The target is a Roadblock/LAMTOR2 domain-containing protein, or possibly one domain of it, from an unclassified Chloroflexota bacterium. The site spans its N-terminus, a loop with flanking strands, nearby helices and residues toward the C-terminus. The binder is a nanobody with three variable loops, CDR1 to CDR3.

Target sequence: MKEVQRIIRELGASEGFSTVVLTDASGLPMATSEDFEAAQALAAIVAEVLRVAQRAGERLDMTDLTEIMLLSQDAQRGVLYRQFQAGERHLVLAMVIQPNHAYWQATSQIIQQIQQLLWK

Starting nanobody: EVQLVESGGGLVQPGGSLRLSCAASGGTDDIYSMGWFRQAPGKEREFVAAILWDVGLTAYADSVKGRFTISADNSKNTAYLQMNSLKPEDTAVYYCAKMSLDSKDDWGQGTLVTVSS

Predicted starting complex, target first:
Amino acid sequence: MKEVQRIIRELGASEGFSTVVLTDASGLPMATSEDFEAAQALAAIVAEVLRVAQRAGERLDMTDLTEIMLLSQDAQRGVLYRQFQAGERHLVLAMVIQPNHAYWQATSQIIQQIQQLLWK
Amino acid sequence: EVQLVESGGGLVQPGGSLRLSCAASGGTDDIYSMGWFRQAPGKEREFVAAILWDVGLTAYADSVKGRFTISADNSKNTAYLQMNSLKPEDTAVYYCAKMSLDSKDDWGQGTLVTVSS
Repeated sequence: MKEVQRIIRELGASEGFSTVVLTDASGLPMATSEDFEAAQALAAIVAEVLRVAQRAGERLDMTDLTEIMLLSQDAQRGVLYRQFQAGERHLVLAMVIQPNHAYWQATSQIIQQIQQLLWK
Repeated sequence: EVQLVESGGGLVQPGGSLRLSCAASGGTDDIYSMGWFRQAPGKEREFVAAILWDVGLTAYADSVKGRFTISADNSKNTAYLQMNSLKPEDTAVYYCAKMSLDSKDDWGQGTLVTVSS
């Protein structure tokens, strides 16, 4: 438990990230960065984001959608939702990112760390 | 396994208050957070509030912010929802939910809250 919380806080403090929350598919949190107000906002809409993405994927014949990116009009702020399986849980990593920073590898490494920690 | 037992629902007049409780019992899994969702007749289930055990993060839907307060007693594995200034629009079945490693039995059975004069 404390290890997952620490990992999420460190990601939120990393360059190119500001708010990070780890939830289940309904948006109930497991761990969060220190910006609680923004983390609350991200968590509150997780289920809706996933539902819209699922419907879009079905219509577009896109299976296994794992990432949903929301970009502001000026493209200076992104919100990224990455869903993944860890043990028996379907988890969602929700983040505020700077889209021009490299985020994919750092995020994937964090997901792998969480998967290893929650391995049954 | 963890089982969720809800209580505290009922009939109340507009402007009144109710306190919901959700006790988690029977399991050995760590619970990371608990929350409340609600479903009015003919509507989809909607998020109400959540609390993260370790850091005490609280989250609220905009429609209840300032009126509802979620809290927890970690020694009892219990979450509470204090509902003040209740409106007829708050009428719904309120479901407790948990987030733990085990995804079984994540939901309570629901407790009815009716706000009517």

Numbering runs sequentially along each chain, without an antibody scheme. Nothing here is tested at the bench, and all structures and outcomes are computed. Each design changes the working design, the best nanobody so far, and is compared with it.

## Design 1

Q: Binder Gly35 in CDR1 grazes target Leu28, and Leu101 in CDR3 rests on target Leu118. What do Gly35 to Val and Leu101 to Lys do together?

A: They bring a large predicted loss, with no reliable pose. Valine may crowd a tight spot, or lysine may suit a greasy partner poorly. The starting nanobody remains the working design.

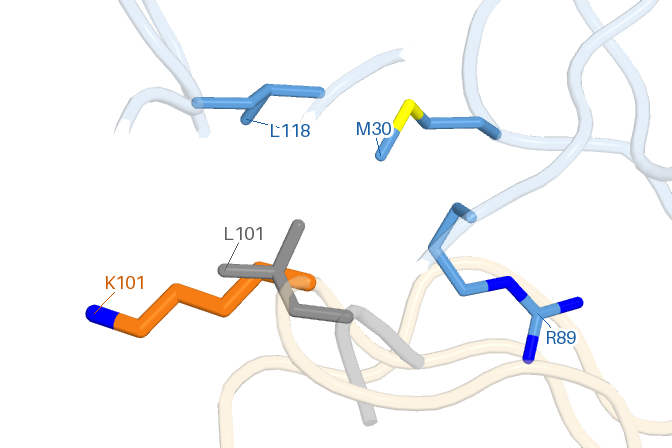
Leu101 to Lys near target Met30, Arg89 and Leu118, with the old side chain gray, the new one orange and target residues blue. The close-ups each come from a single predicted structure, whose polar contacts are dashed; a bond that most other predictions lack is treated as absent in the text.

## Design 2

Q: The backbone of CDR3's Ser100 hydrogen-bonds to target Arg89. How does Ser100 to Glu fare?

A: It is predicted to impair binding severely and is dropped. No dependable pose emerges. Although glutamate could pair with arginine, it may be too long here or be repelled by target Asp24.

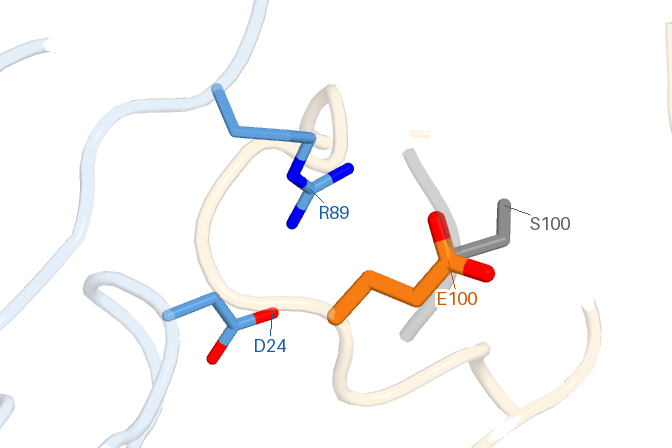
Ser100 to Glu near target Asp24 and Arg89.

## Design 3

Q: Ala50 in CDR2 only brushes target Leu28 and Pro29. What follows from Ala50 to Val?

A: A predicted gain follows, and this becomes the working design. Val50 packs against target Pro29 and Gln40, while binder Leu52 and Ala59 pick up target Phe36, though some other contacts go. The extra methyl groups probably fill spare room.

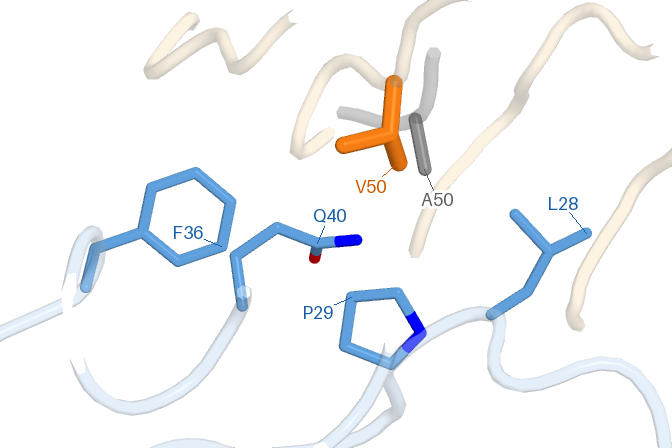
Ala50 to Val among target Leu28, Pro29, Phe36 and Gln40.

## Design 4

Q: With Val50 against target Pro29 and Gln40, what about Val50 to Gln?

A: The predicted loss is large and the pose uncertain, so valine stays. A longer, polar side chain probably fits badly on this mostly nonpolar patch.

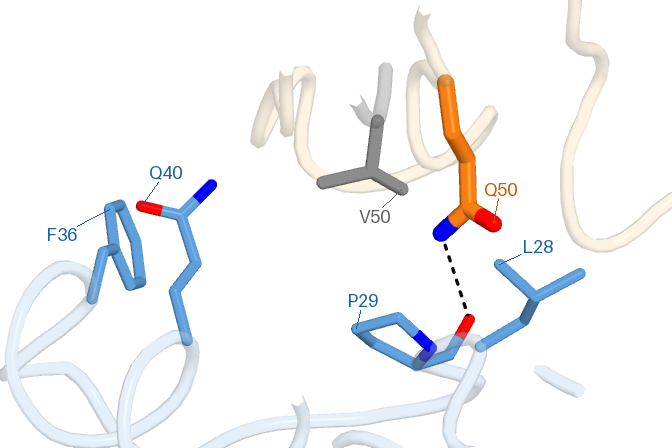
Val50 to Gln among target Leu28, Pro29, Phe36 and Gln40.

## Design 5

Q: Ser33 in CDR1 touches target Pro29 and hydrogen-bonds to its backbone. Asp102 in CDR3 lies near the like-charged target Glu88 and makes a backbone hydrogen bond to target Arg89. How do Ser33 to Tyr and Asp102 to Ser combine?

A: The pair is predicted to impair binding greatly and is discarded. No convincing pose is found. Tyrosine may be too large for serine's place, but either change could be responsible.

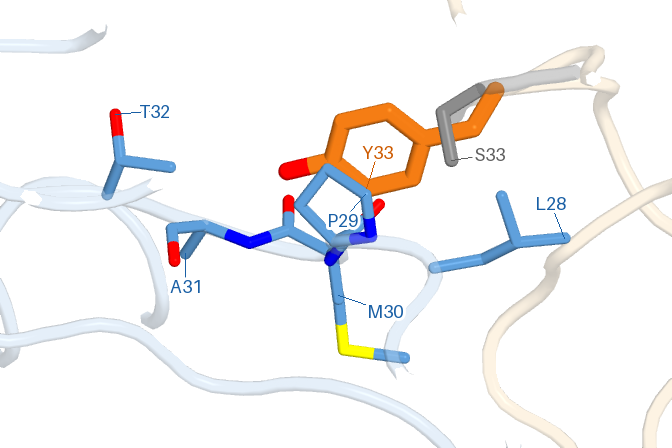
Ser33 to Tyr beside target Leu28, Pro29 and Met30.

## Design 6

Q: In CDR3, Met99 lies against target Asp24, Leu28 and Met30, and Ser103 against target Arg89. What comes of Met99 to Ile with Ser103 to Ala?

A: A large predicted gain makes this the working design. Both positions keep their partners. Binder Ile31 and Tyr32 now engage target Lys2, with Tyr32 leaving target Met1. Stiffer isoleucine or less polar alanine may seat the loop better, but their shares cannot be separated.

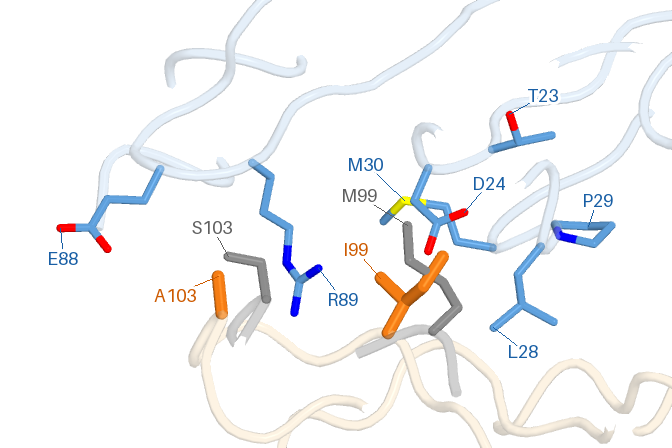
Met99 to Ile and Ser103 to Ala, with target Asp24, Leu28, Met30, Glu88 and Arg89.

## Design 7

Q: Val50 now touches target Leu28, Pro29 and Phe36. What happens on reverting it, Val50 to Ala?

A: The result is a large predicted loss, so valine is kept. Of those partners, Ala50 retains only Leu28. The pose shifts, and binder Ile31 and Tyr32 let go of target Lys2. Valine's bulk seems to hold the nanobody in position.

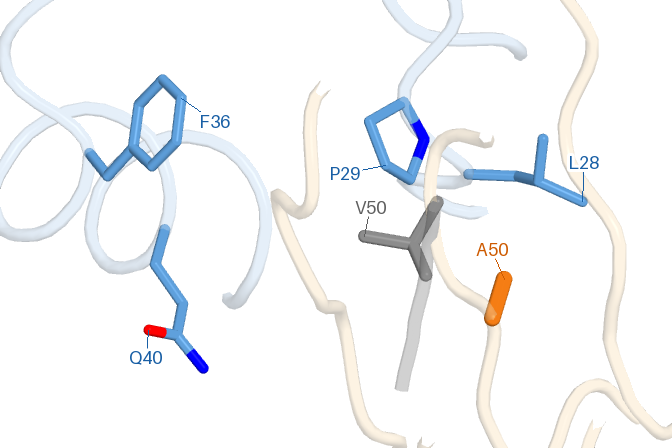
Val50 to Ala among target Leu28, Pro29, Phe36 and Gln40.

## Design 8

Q: Asp106 in CDR3 forms a salt bridge with target Arg89. What is the effect of Asp106 to Leu?

A: It is predicted to impair binding sharply and is not kept. Leu106 finds no lasting partner, and several contacts with target Lys2 disappear. Binder Asp105 takes over the salt bridge, apparently without making up for the original.

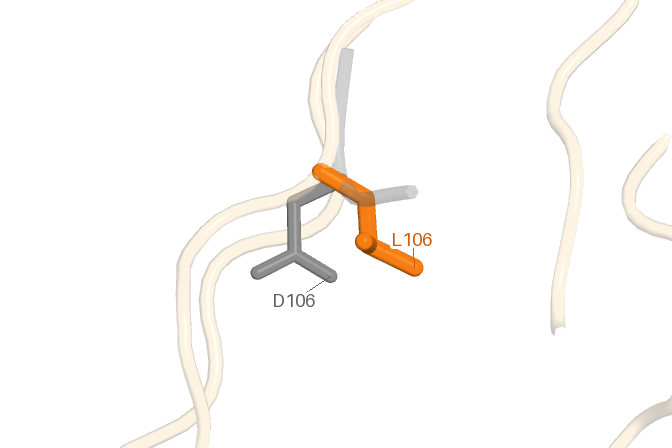
Asp106 to Leu, with no target residue close enough to be drawn.

## Design 9

Q: At this point, binder Asp102 makes only glancing contact with target Arg89. How does Asp102 to Trp turn out?

A: It gives a large predicted loss and no trustworthy pose, so aspartate stays. So light a contact does not explain this; tryptophan may crowd the target or distort CDR3.

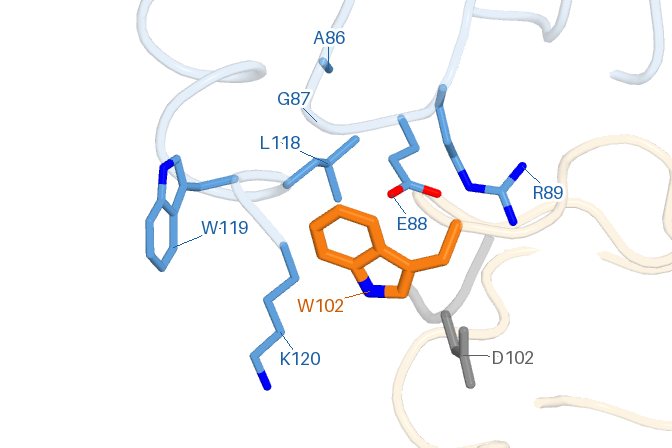
Asp102 to Trp near target Glu88, Arg89, Leu118 and Lys120.

## Design 10

Q: Asp54 in CDR2 meets target Lys2 through packing, a salt bridge and a hydrogen bond to its backbone. What does Asp54 to Ala do?

A: The change is predicted to impair binding heavily and is set aside. The pose becomes uncertain, plausibly because a methyl group can make neither polar link.

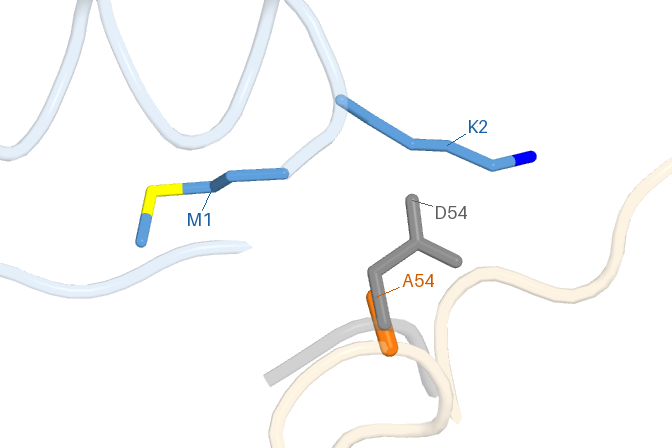
Asp54 to Ala beside target Met1 and Lys2.

## Design 11

Q: Tyr32 in CDR1 covers target Lys2, Val4, Met30 and Leu118, while Ile99 touches target Asp24, Leu28 and Met30. What about Tyr32 to Asn with Ile99 to Thr?

A: Neither is carried forward, as the predicted loss is large. No reliable pose remains. Both changes put smaller, more polar groups against target Met30, which probably weakens the packing there.

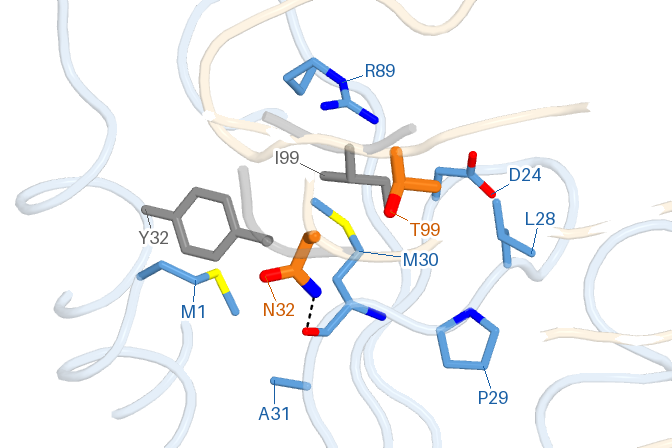
Tyr32 to Asn and Ile99 to Thr, with target Asp24, Leu28, Met30 and Arg89.

## Design 12

Q: Val55 in CDR2 leans on target Met1. Where does Val55 to Glu lead?

A: It is predicted to improve binding and joins the working design. Glu55 lies against target Gln5, although binder Asp54 loses its hydrogen bond to the backbone of target Lys2. No new salt bridge appears, so the contacts give little explanation. An acid may simply suit this polar edge near target Lys2 and Arg9.

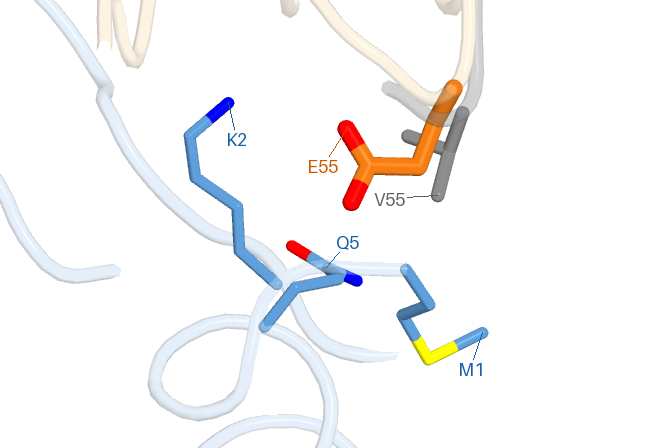
Val55 to Glu near target Met1, Lys2 and Gln5.

## Design 13

Q: Ile99 nestles among target Asp24, Leu28, Met30 and Arg89. How does Ile99 to Phe compare?

A: It shows a large predicted loss, and isoleucine stays. The ring keeps those partners and adds target Thr23, Pro29 and Leu91. However, binder Ile31 and Tyr32 lose target Lys2, and Tyr32 also loses target Val4. Extra local packing seems to come at the cost of CDR1's fit.

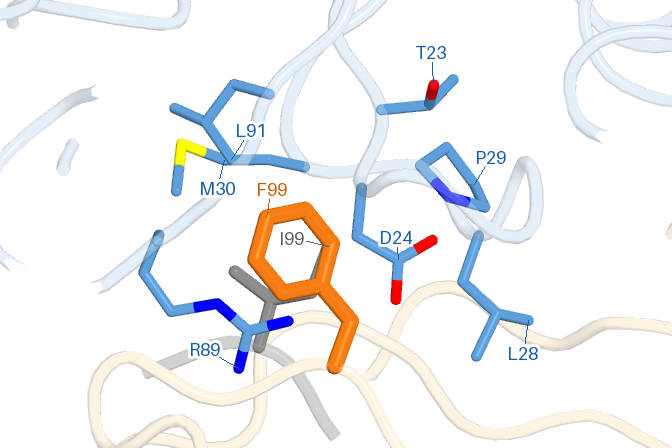
Ile99 to Phe among target Thr23, Asp24, Leu28, Met30, Arg89 and Leu91.

## Design 14

Q: Binder Glu55 touches target Gln5, and binder Ala103 touches target Glu88 and Arg89. What results from Glu55 to Ser with Ala103 to Ser?

A: Together they are predicted to impair binding greatly and are left behind. Ser55 has no steady partner, Ser103 keeps only target Arg89, and CDR1 slips off target Lys2 and Val4. Shorter reach at 55 or added polarity at 103 could be the cause.

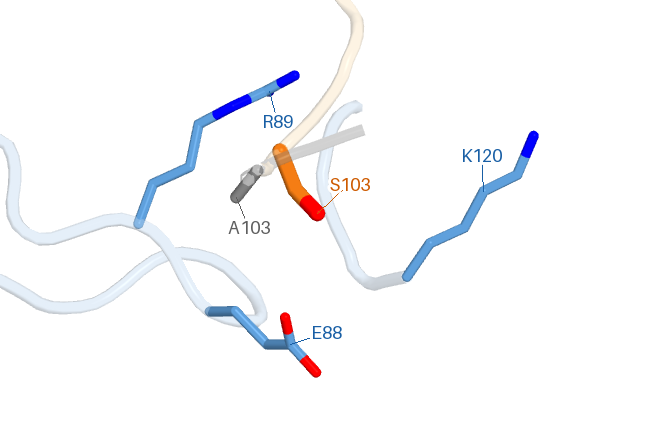
Ala103 to Ser near target Glu88, Arg89 and Lys120.

## Design 15

Q: Ile99 still sits against target Asp24, Leu28, Met30 and Arg89. What does Ile99 to Tyr yield?

A: A large predicted loss rules it out. Tyr99 hydrogen-bonds to target Arg89 and binder Glu55 gains a salt bridge with target Arg9, yet CDR1 again gives up target Lys2 and Val4. As with phenylalanine, the ring probably nudges the nanobody out of position.

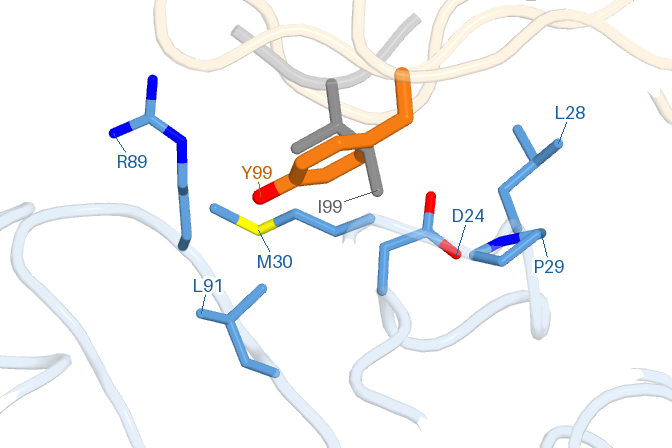
Ile99 to Tyr among target Asp24, Leu28, Met30 and Arg89.

## Design 16

Q: Leu52 in CDR2 fits against target Met30, Thr32 and Phe36. What happens with Leu52 to Tyr?

A: Tyrosine is predicted to impair binding severely, so leucine remains. No dependable pose forms. The space between the target's strand and helix may be too tight for a rigid ring.

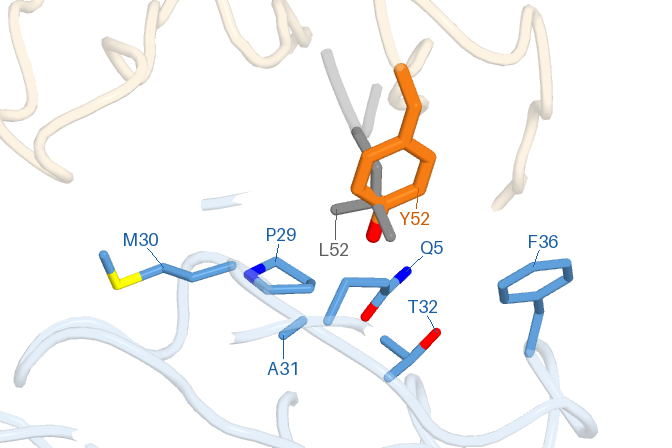
Leu52 to Tyr beside target Met30, Thr32 and Phe36.

## Design 17

Q: Ile99 contacts target Asp24, Leu28, Met30 and Arg89, and Ala103 contacts target Glu88 and Arg89. How do Ile99 to Ala and Ala103 to Leu fare?

A: They produce a large predicted loss and are dropped. Ala99 reaches only target Leu28, Leu103 only target Glu88, and binder Tyr32 loses target Val4 and Leu118. A gap at 99 is a likely cause, though bulk at 103 may contribute.

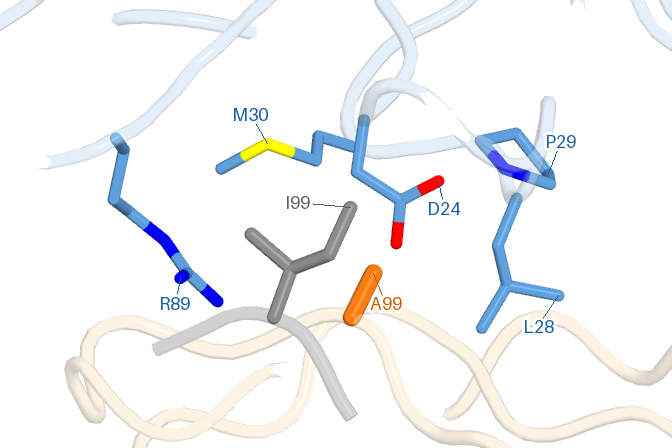
Ile99 to Ala among target Asp24, Leu28, Met30 and Arg89.

## Design 18

Q: The backbone of CDR1's Ile31 hydrogen-bonds to target Lys2, and Ile99 lies on target Asp24, Leu28, Met30 and Arg89. What do Ile31 to Glu and Ile99 to Leu bring?

A: The predicted loss is large, and both isoleucines stay. With the pose uncertain, the cause is unclear. A new charge may unsettle CDR1, or leucine's different branching may fit less well.

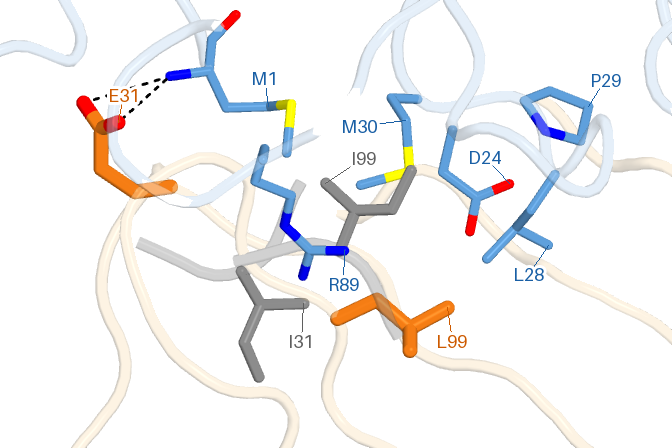
Ile31 to Glu and Ile99 to Leu, with target Met1, Asp24, Leu28 and Met30.

## Design 19

Q: Binder Ser33 hydrogen-bonds to the backbone of target Pro29. What is the outcome of Ser33 to Met?

A: It is predicted to impair binding greatly and is not adopted. No convincing pose appears. Methionine lacks serine's hydroxyl and needs more room, which may also explain the earlier design with tyrosine here.

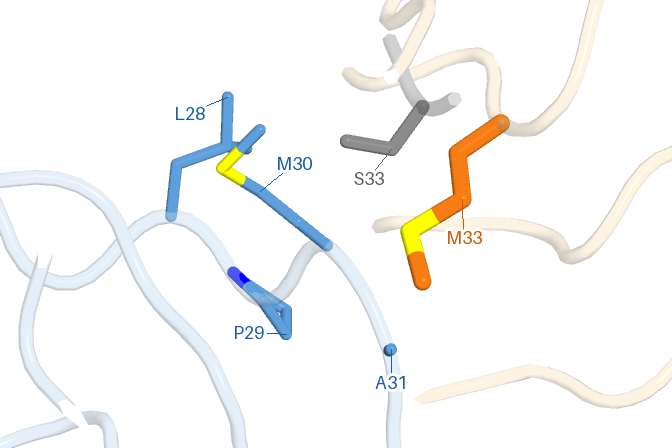
Ser33 to Met beside target Leu28, Pro29, Met30 and Ala31.

## What the target wants

The best overall is design 12, which carries Ala50 to Val, Val55 to Glu, Met99 to Ile and Ser103 to Ala. It shows a large predicted gain over the start, and its interface is modelled with confidence.

Final nanobody: EVQLVESGGGLVQPGGSLRLSCAASGGTDDIYSMGWFRQAPGKEREFVAVILWDEGLTAYADSVKGRFTISADNSKNTAYLQMNSLKPEDTAVYYCAKISLDAKDDWGQGTLVTVSS

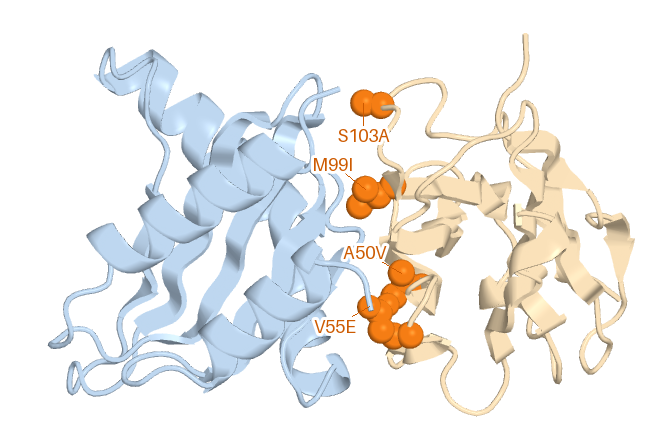
The whole final complex, with the target pale blue, the binder pale orange and side chains that differ from the start as orange spheres.

The predictions favor medium-sized nonpolar side chains over target Leu28, Pro29, Met30 and Phe36, supplied by binder Val50, Leu52 and Ile99. Beside them, binder Tyr32 spans target Lys2, Val4, Met30 and Leu118, and the small Ser33 bonds to the backbone of target Pro29.

Around this core, they favor acids: binder Asp54 for target Lys2, Asp106 for target Arg89, and Glu55 beside target Gln5. Keeping Ser100, Asp102 and Ala103 near target Arg89 is also favored, although the evidence for Ala103, like that for Tyr32, comes only from paired changes.

They disfavor aromatic rings at binder positions 52, 99 and 102, a long side chain at 33, alanine or glutamine at 50, glutamate at 100, and removal of the acids at 54 and 106. Added contacts at one position are no assurance of a predicted gain, especially when CDR1 loses its hold on the target's N-terminus.